# Substitutions in an antibody Fv against D-alanyl-D-alanine carboxypeptidase

The target is D-alanyl-D-alanine carboxypeptidase from Deinococci: MTEPKKNKDLAALFPECRVAVEAWLKQARATFPQFNINVSETRRTKERQEWLYAQGRTRPGPVVTYTLDSRHRAGLAVDLVVTRKLTPFKAEWDWRVWRAIYKAVPPEKYGLRPLDFEMVHLELINSDAILARRPAGLVIT

The starting Fv, numbered sequentially along each chain, is: VH: QVQLQQSGAELARPGASVKLSCKASGYTFTNDIFQWLKQRPGQGLEWIGAIVPVYDVDKFTQKFKDKATLTADKSSTTAYMQLSSLASEDSAVYYCARGNLFDRGGQYWGQGTTLTVSS VL: QAVVTQESALTTSPGETVTLTCRSSTGADITSAYVNWVQEKPDHLFTGLIGGTSNRNPGVPARFSGSLIGDKAALIITGAQTEDEAIYFCALSDMKADVFGGGTKLTVL

Computed backbone of the complex, before any changes:
């Protein structure tokens, strides 16, 4: 069984989410020129979410998600990756770096929020309302 | 070798508070990380918490979240730890260690401050 | 709560290569965590050796190196010296916690 491919394309996001993420990324990159701050994933397919859900259950490894109904499936969230310019192949996982980035460039000012236990994950604050409303352009994959 | 100067030994009574200091010489707080550790006699190191002064972010081990408060003074390049509601188990040597948010090199350590809590 | 496990003691001889290991029993995946190594010599003299899993502190001898080996972090001393007799702590830093190991007492005879 092969891991379904990640989508990193900002065009796959719900339009309001894309605008918010692009604006936040612009400011974050300007504030921290020592880091590469990039999107590692945007929209997920049902198949990819099921693959991730299986980890730590029917596949080996730690549990990485507690839901099959991720905001990623609706294009309402992104995962970020941070690396240092001098060592660009090593992902940054230090809480000090992540809290500094979010303190200096609060996602909330852009209508975004990180998850407390998954700081790489940014989603629209109003994602529940968008899911309930089902506006034109919302696609759940 | 980078020097961190910690405040001198402290003697306190149970129930009191104490504020320990850690001064970095020759530097301004530009992206420093200060962490604090506890070592009781015959025991290993226990991480208390850390602060990133420029961004005013901190974190503590659960055991210390109601015991310790971390602050910093950028103008004097000094980090502080206040310990409250002192008890005999707070008697230990306390260390500060300094790192940098952007430079992943190892950390520089202070000489330790001995705290004795006795009735 | 994550537990960081180190060998309690190791013995080596001058000139030999010795590897000290560090692993998490729960919580953070060691490959996604940042590992720091610290040396304690007599009278509570602490020296930071390695930060960010593999980055040697300025002034630390080149015989000290850090890496990942399988599910463990390693401090490798290539050509141990008698002055390397000390206690070595690892600490893990990730998104959730900083946790210190119990330390490894290295004897060099």

All structures and binding outcomes here are computed predictions, not measurements.

## Round 1: Light Ser32Asp/Tyr34Gly

Given light Ser32Asp/Tyr34Gly, the variant is expected to bind far less well than the running best, the starting design. In CDR-L1, Ser32 rests against target Trp93, while Tyr34 contacts target Lys90, Glu92 and Trp93 and hydrogen-bonds to the Ala91 backbone. The variant cannot be placed reliably. Glycine removes the ring, and aspartate may be repelled by target Glu92, so either could be responsible.

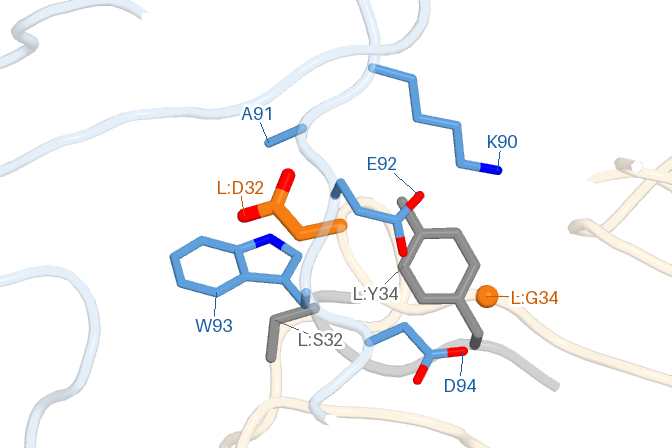
Light Ser32Asp/Tyr34Gly, with old side chains gray, new ones orange and target Lys90 through Asp94 blue. Only one of the repeated predictions is pictured each time, with dashes for its possible hydrogen bonds; only those that persist from model to model count as bonds in the text.

## Round 2: Heavy Phe102Thr

Judged against the running best, heavy Phe102Thr confers greatly diminished predicted binding. This CDR-H3 phenylalanine nestles against target Phe32, Gln34 and Phe35, and its backbone hydrogen-bonds to target Arg84. Threonine's contacts are uncertain, but its short side chain probably cannot cover that largely aromatic patch.

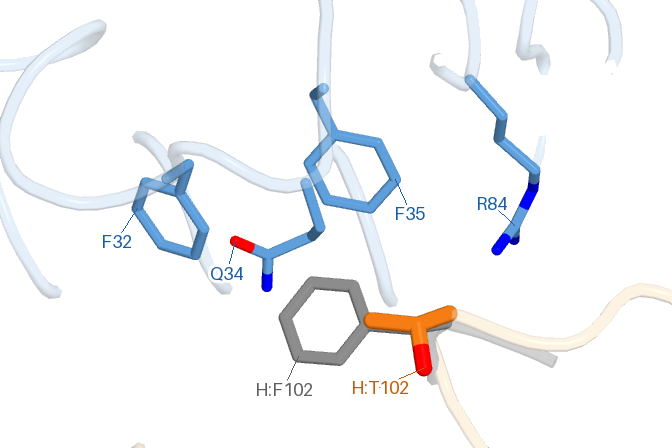
Heavy Phe102Thr beside target Phe32, Gln34, Phe35 and Arg84.

## Round 3: Light Asp29Ala/Ser93Trp

The light Asp29Ala/Ser93Trp form is predicted to grip the target far less tightly. Asp29 in CDR-L1 has no consistent target contact, and Ser93 in CDR-L3 only grazes target Asp94 and Arg96. No dependable complex emerges. Tryptophan may crowd the interface, or alanine may unsettle its loop, but the old contacts do not explain the loss.

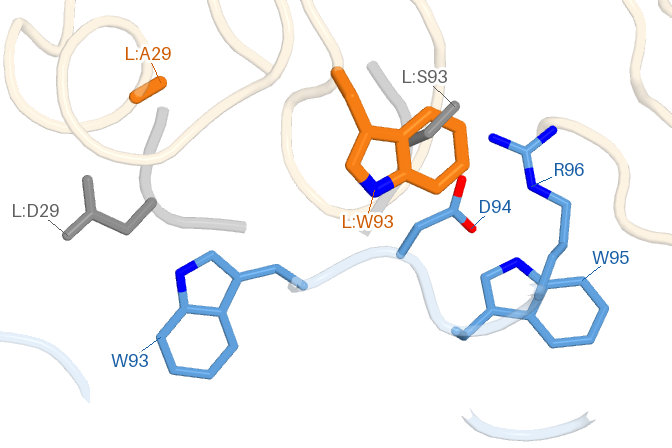
Light Asp29Ala/Ser93Trp with target Trp93 through Arg96.

## Round 4: Heavy Ala50Gln/light Tyr34Gln

In this model, heavy Ala50Gln/light Tyr34Gln appears to leave the Fv much worse at binding, with its placement unresolved. Heavy Ala50 in CDR-H2 lies against target Trp95, where a longer, polar side chain may not fit. At light position 34, glutamine can still form hydrogen bonds but lacks the ring that meets target Trp93. The two effects cannot be separated.

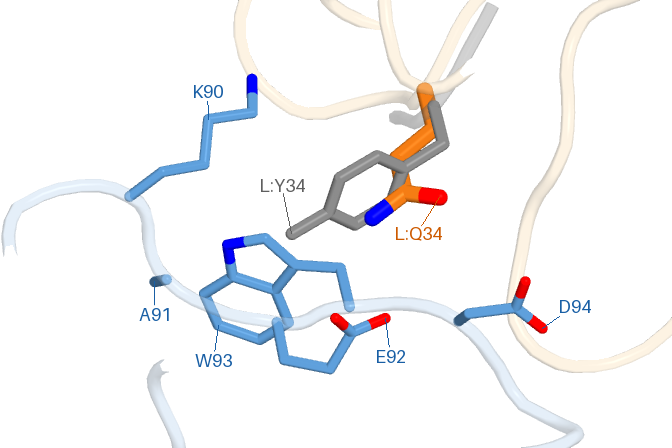
Light Tyr34Gln, overlaid on the earlier design's pose, with target Lys90 through Asp94.

## Round 5: Heavy Phe102Gln

The binder with heavy Phe102Gln is predicted to underperform the running best by a wide margin. Glutamine reaches farther than threonine, yet it too yields no trustworthy binding geometry. Together, the two results suggest that target Phe32 and Phe35 favor a broad hydrophobic partner.

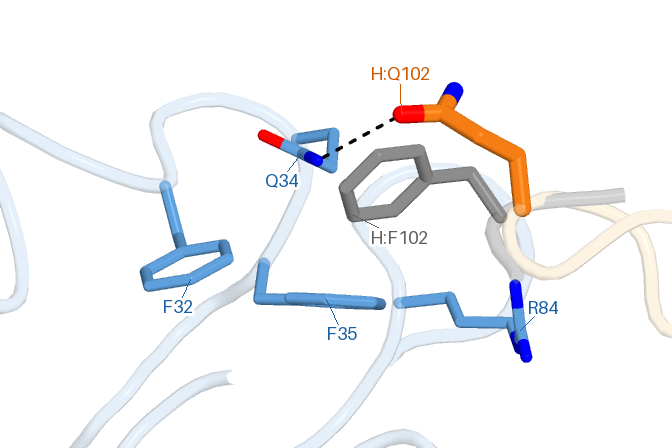
Heavy Phe102Gln with target Phe32, Gln34, Phe35 and Arg84.

## Round 6: Heavy Ile33Gln/light Asp98Arg

Swap in heavy Ile33Gln/light Asp98Arg and the Fv ends up a far weaker predicted binder. Heavy Ile33 in CDR-H1 leans on target Arg96. Light Asp98 in CDR-L3 forms a salt bridge with that arginine and a hydrogen bond with target Trp95. The new contacts are undetermined. Repulsion between two arginines is plausible, although the glutamine may contribute.

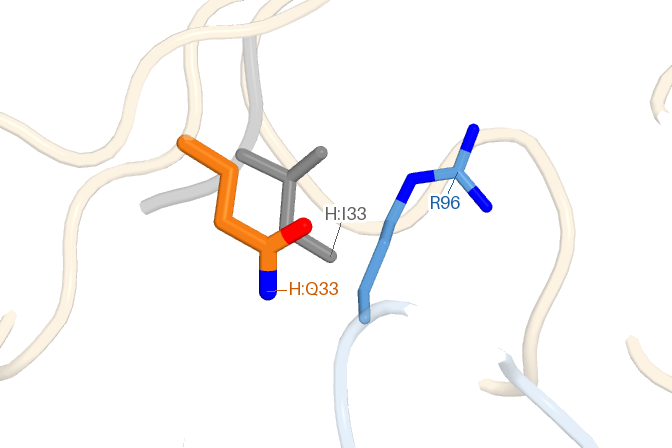
Heavy Ile33Gln, overlaid on the earlier design's pose, beside target Arg96.

## Round 7: Heavy Phe102Tyr/Arg104Tyr

Given heavy Phe102Tyr/Arg104Tyr, the variant is expected to fall short of the running best. Arg104 in CDR-H3 touches target Arg84 despite their like charges, and forms a salt bridge with target Asp94. Tyrosine gives up both the repulsion and the bridge, while at position 102 it adds a hydroxyl to the ring that meets the target's phenylalanines. Keeping that ring may limit the damage, but no reliable structure confirms this.

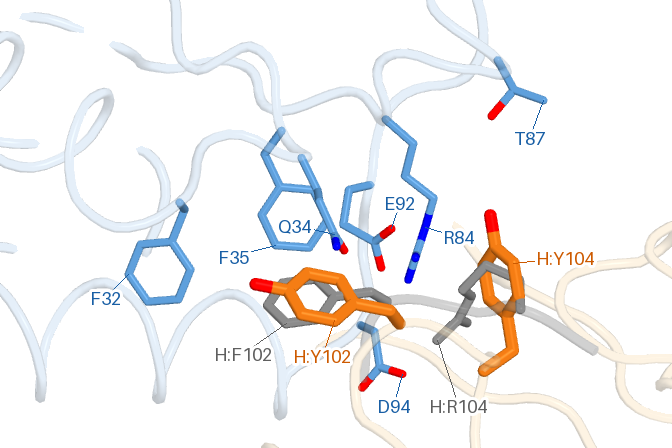
Heavy Phe102Tyr/Arg104Tyr among target residues including Phe32, Phe35, Arg84 and Asp94.

## Round 8: Light Asp98Asn

Judged against the running best, light Asp98Asn confers sharply diminished computed binding, and the complex becomes ill defined. Asparagine is about the size of aspartate and can form hydrogen bonds, but it is neutral. Because this substitution stands alone, it suggests that the negative charge facing target Arg96 matters greatly.

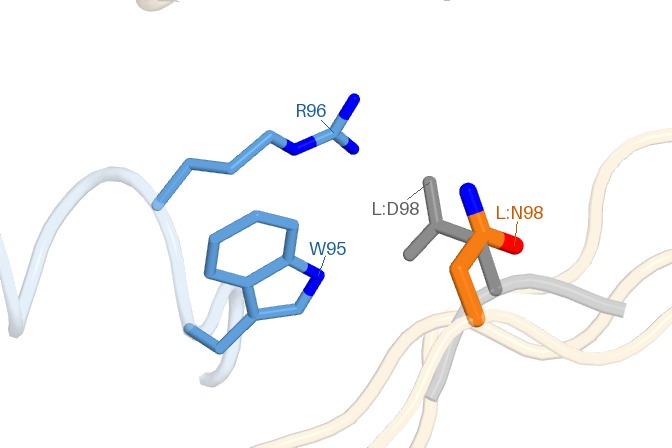
Light Asp98Asn beside target Trp95 and Arg96.

## Round 9: Heavy Val52Thr/light Asp98Glu

The heavy Val52Thr/light Asp98Glu form is predicted to hold the target much less tightly. Both original residues contact target Arg96, and neither replacement can be located with confidence. In CDR-H2, threonine trades one of valine's methyl groups for a hydroxyl, possibly weakening the packing. Glutamate keeps the charge at light position 98, but its extra length may misalign the salt bridge.

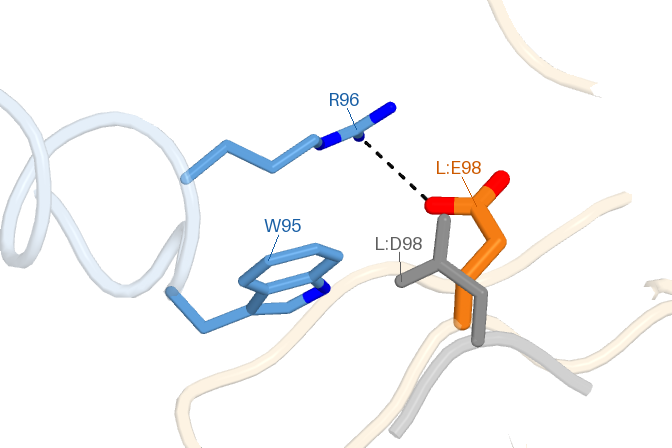
Light Asp98Glu with target Trp95 and Arg96.

## Round 10: Light Tyr34Val/Asp94Tyr

In this model, light Tyr34Val/Asp94Tyr appears to leave the binder far worse at engaging the target, with no settled orientation. Valine lacks the reach and hydroxyl that Tyr34 presents to the target loop from Lys90 to Trp93. Light Asp94 in CDR-L3 shares a backbone-to-backbone hydrogen bond with target Trp95, which tyrosine might disturb indirectly. Either substitution could account for the decline.

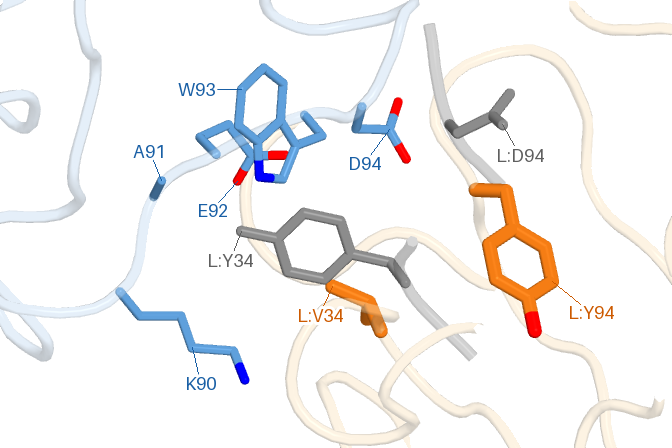
Light Tyr34Val/Asp94Tyr with target Lys90 through Asp94.

## Round 11: Heavy Asp58Tyr/light Asp98Tyr

The binder with heavy Asp58Tyr/light Asp98Tyr is expected to trail far behind the running best, still the starting design. Heavy Asp58 in CDR-H2 bonds to target Arg99 through its backbone, as tyrosine could in principle. The new arrangement is uncertain, but round 8 suggests that losing the charge at light position 98 could suffice.

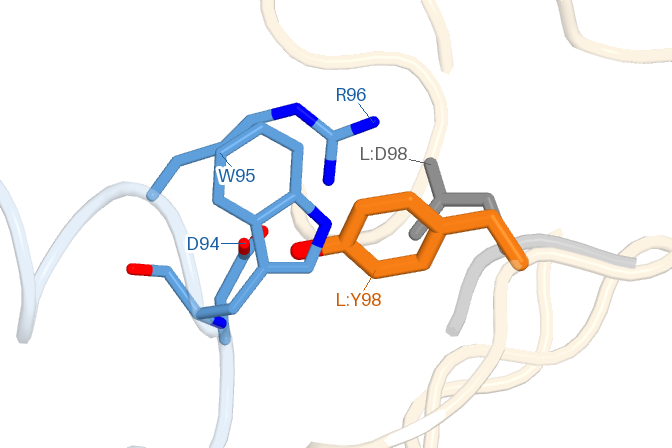
Light Asp98Tyr, overlaid on the earlier design's pose, with target Asp94, Trp95 and Arg96.

## Round 12: Heavy Asp58Glu/light Ser32Arg

Swap in heavy Asp58Glu/light Ser32Arg and the Fv ends up a stronger predicted binder, so both carry forward in the new running best. Heavy Glu58 keeps the backbone bond to target Arg99, and light Arg32 still rests on target Trp93.

Elsewhere, heavy Gln35 gains a hydrogen bond to target Arg96, and heavy Val57 meets target Trp95. Heavy Tyr55 and light Asp94 lose their backbone bonds to target Lys103 and Trp95, respectively, and light Tyr34 leaves target Lys90. The interface may have resettled, but these exchanges neither clearly explain the gain nor single out one substitution.

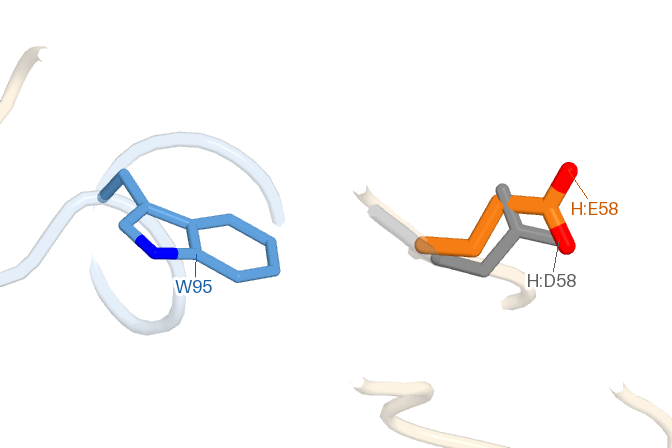
Heavy Asp58Glu with target Trp95.

## Round 13: Heavy Lys59Arg

Given heavy Lys59Arg, the variant is expected to roughly equal the running best in binding. Either side chain at this CDR-H2 position lies against target Trp95 and holds a positive charge near target Arg99, which probably explains the tie. Heavy Val57 loses its contact with Trp95 at no evident cost. Lys59 is retained.

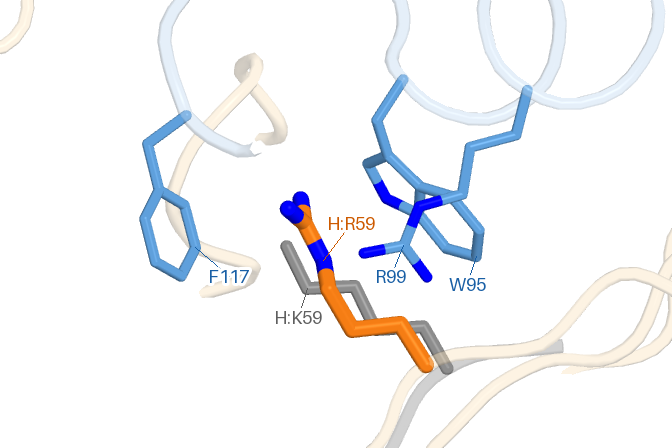
Heavy Lys59Arg with target Trp95, Arg99 and Phe117.

## Round 14: Light Arg32Tyr/Asp98Tyr

Judged against the running best, light Arg32Tyr/Asp98Tyr confers much poorer predicted binding and is not kept. Without a credible complex, it is unclear whether Tyr32 preserves the contact with target Trp93. Losing the salt bridge to target Arg96 is again the likelier cause, and could mask any effect at position 32.

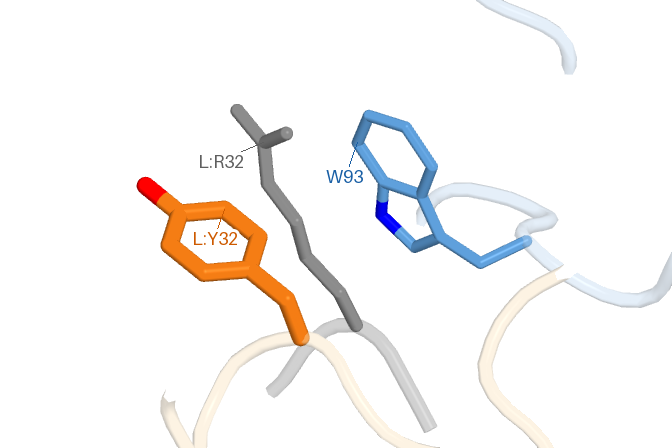
Light Arg32Tyr, overlaid on the earlier design's pose, beside target Trp93.

## Round 15: Heavy Ile33Asp

The heavy Ile33Asp form is predicted to grip the target more tightly and becomes the running best. Aspartate preserves isoleucine's packing against target Arg96 and adds a salt bridge, so the arginine now has an acidic partner from each chain. That pairing probably drives the gain. Light Asp94 also regains its backbone bond to target Trp95, while the contacts that heavy Gln35 and Val57 acquired in round 12 disappear.

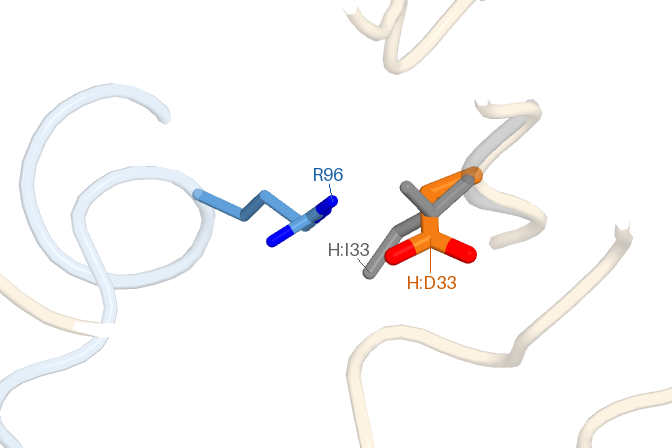
Heavy Ile33Asp beside target Arg96.

## What the target favors

The overall best design carries heavy Ile33Asp/Asp58Glu and light Ser32Arg: VH: QVQLQQSGAELARPGASVKLSCKASGYTFTNDDFQWLKQRPGQGLEWIGAIVPVYDVEKFTQKFKDKATLTADKSSTTAYMQLSSLASEDSAVYYCARGNLFDRGGQYWGQGTTLTVSS VL: QAVVTQESALTTSPGETVTLTCRSSTGADITRAYVNWVQEKPDHLFTGLIGGTSNRNPGVPARFSGSLIGDKAALIITGAQTEDEAIYFCALSDMKADVFGGGTKLTVL

It is predicted to bind far better than the starting design, with moderate confidence in the modeled interface.

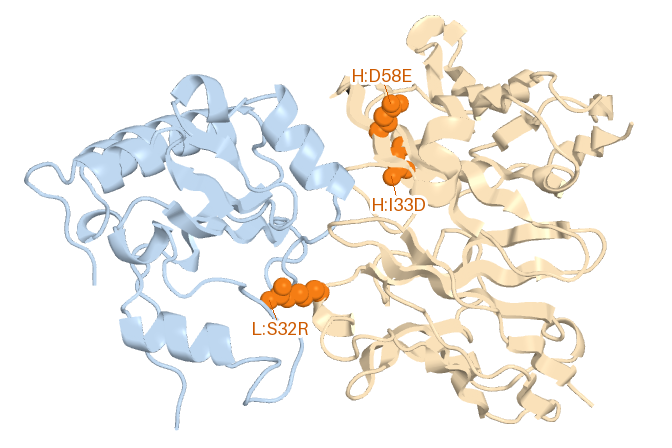
The final complex, with the target pale blue, the binder pale orange and the substituted side chains as orange spheres.

The predictions favor aspartates at heavy 33 and light 98, both paired with target Arg96, and phenylalanine at heavy 102 against target Phe32 and Phe35. In the final model, hydrophobic side chains also meet the target's tryptophans: heavy Trp47 and Ala50 contact Trp95, while light Met95 contacts Trp93 and Trp98. None of those binder positions is tested alone.

Light Tyr34, which ends up contacting target Lys90 and hydrogen-bonding to Glu92, seems worth keeping, although it is only ever replaced alongside another residue. Heavy Glu58 and light Arg32 are favored as a pair, and heavy 59 accepts lysine or arginine.

The predictions most clearly disfavor removing the charge at light 98 or replacing the ring at heavy 102 with a smaller polar group. Paired substitutions also suggest caution with glutamate at light 98 and with added bulk at heavy 50 or light 93.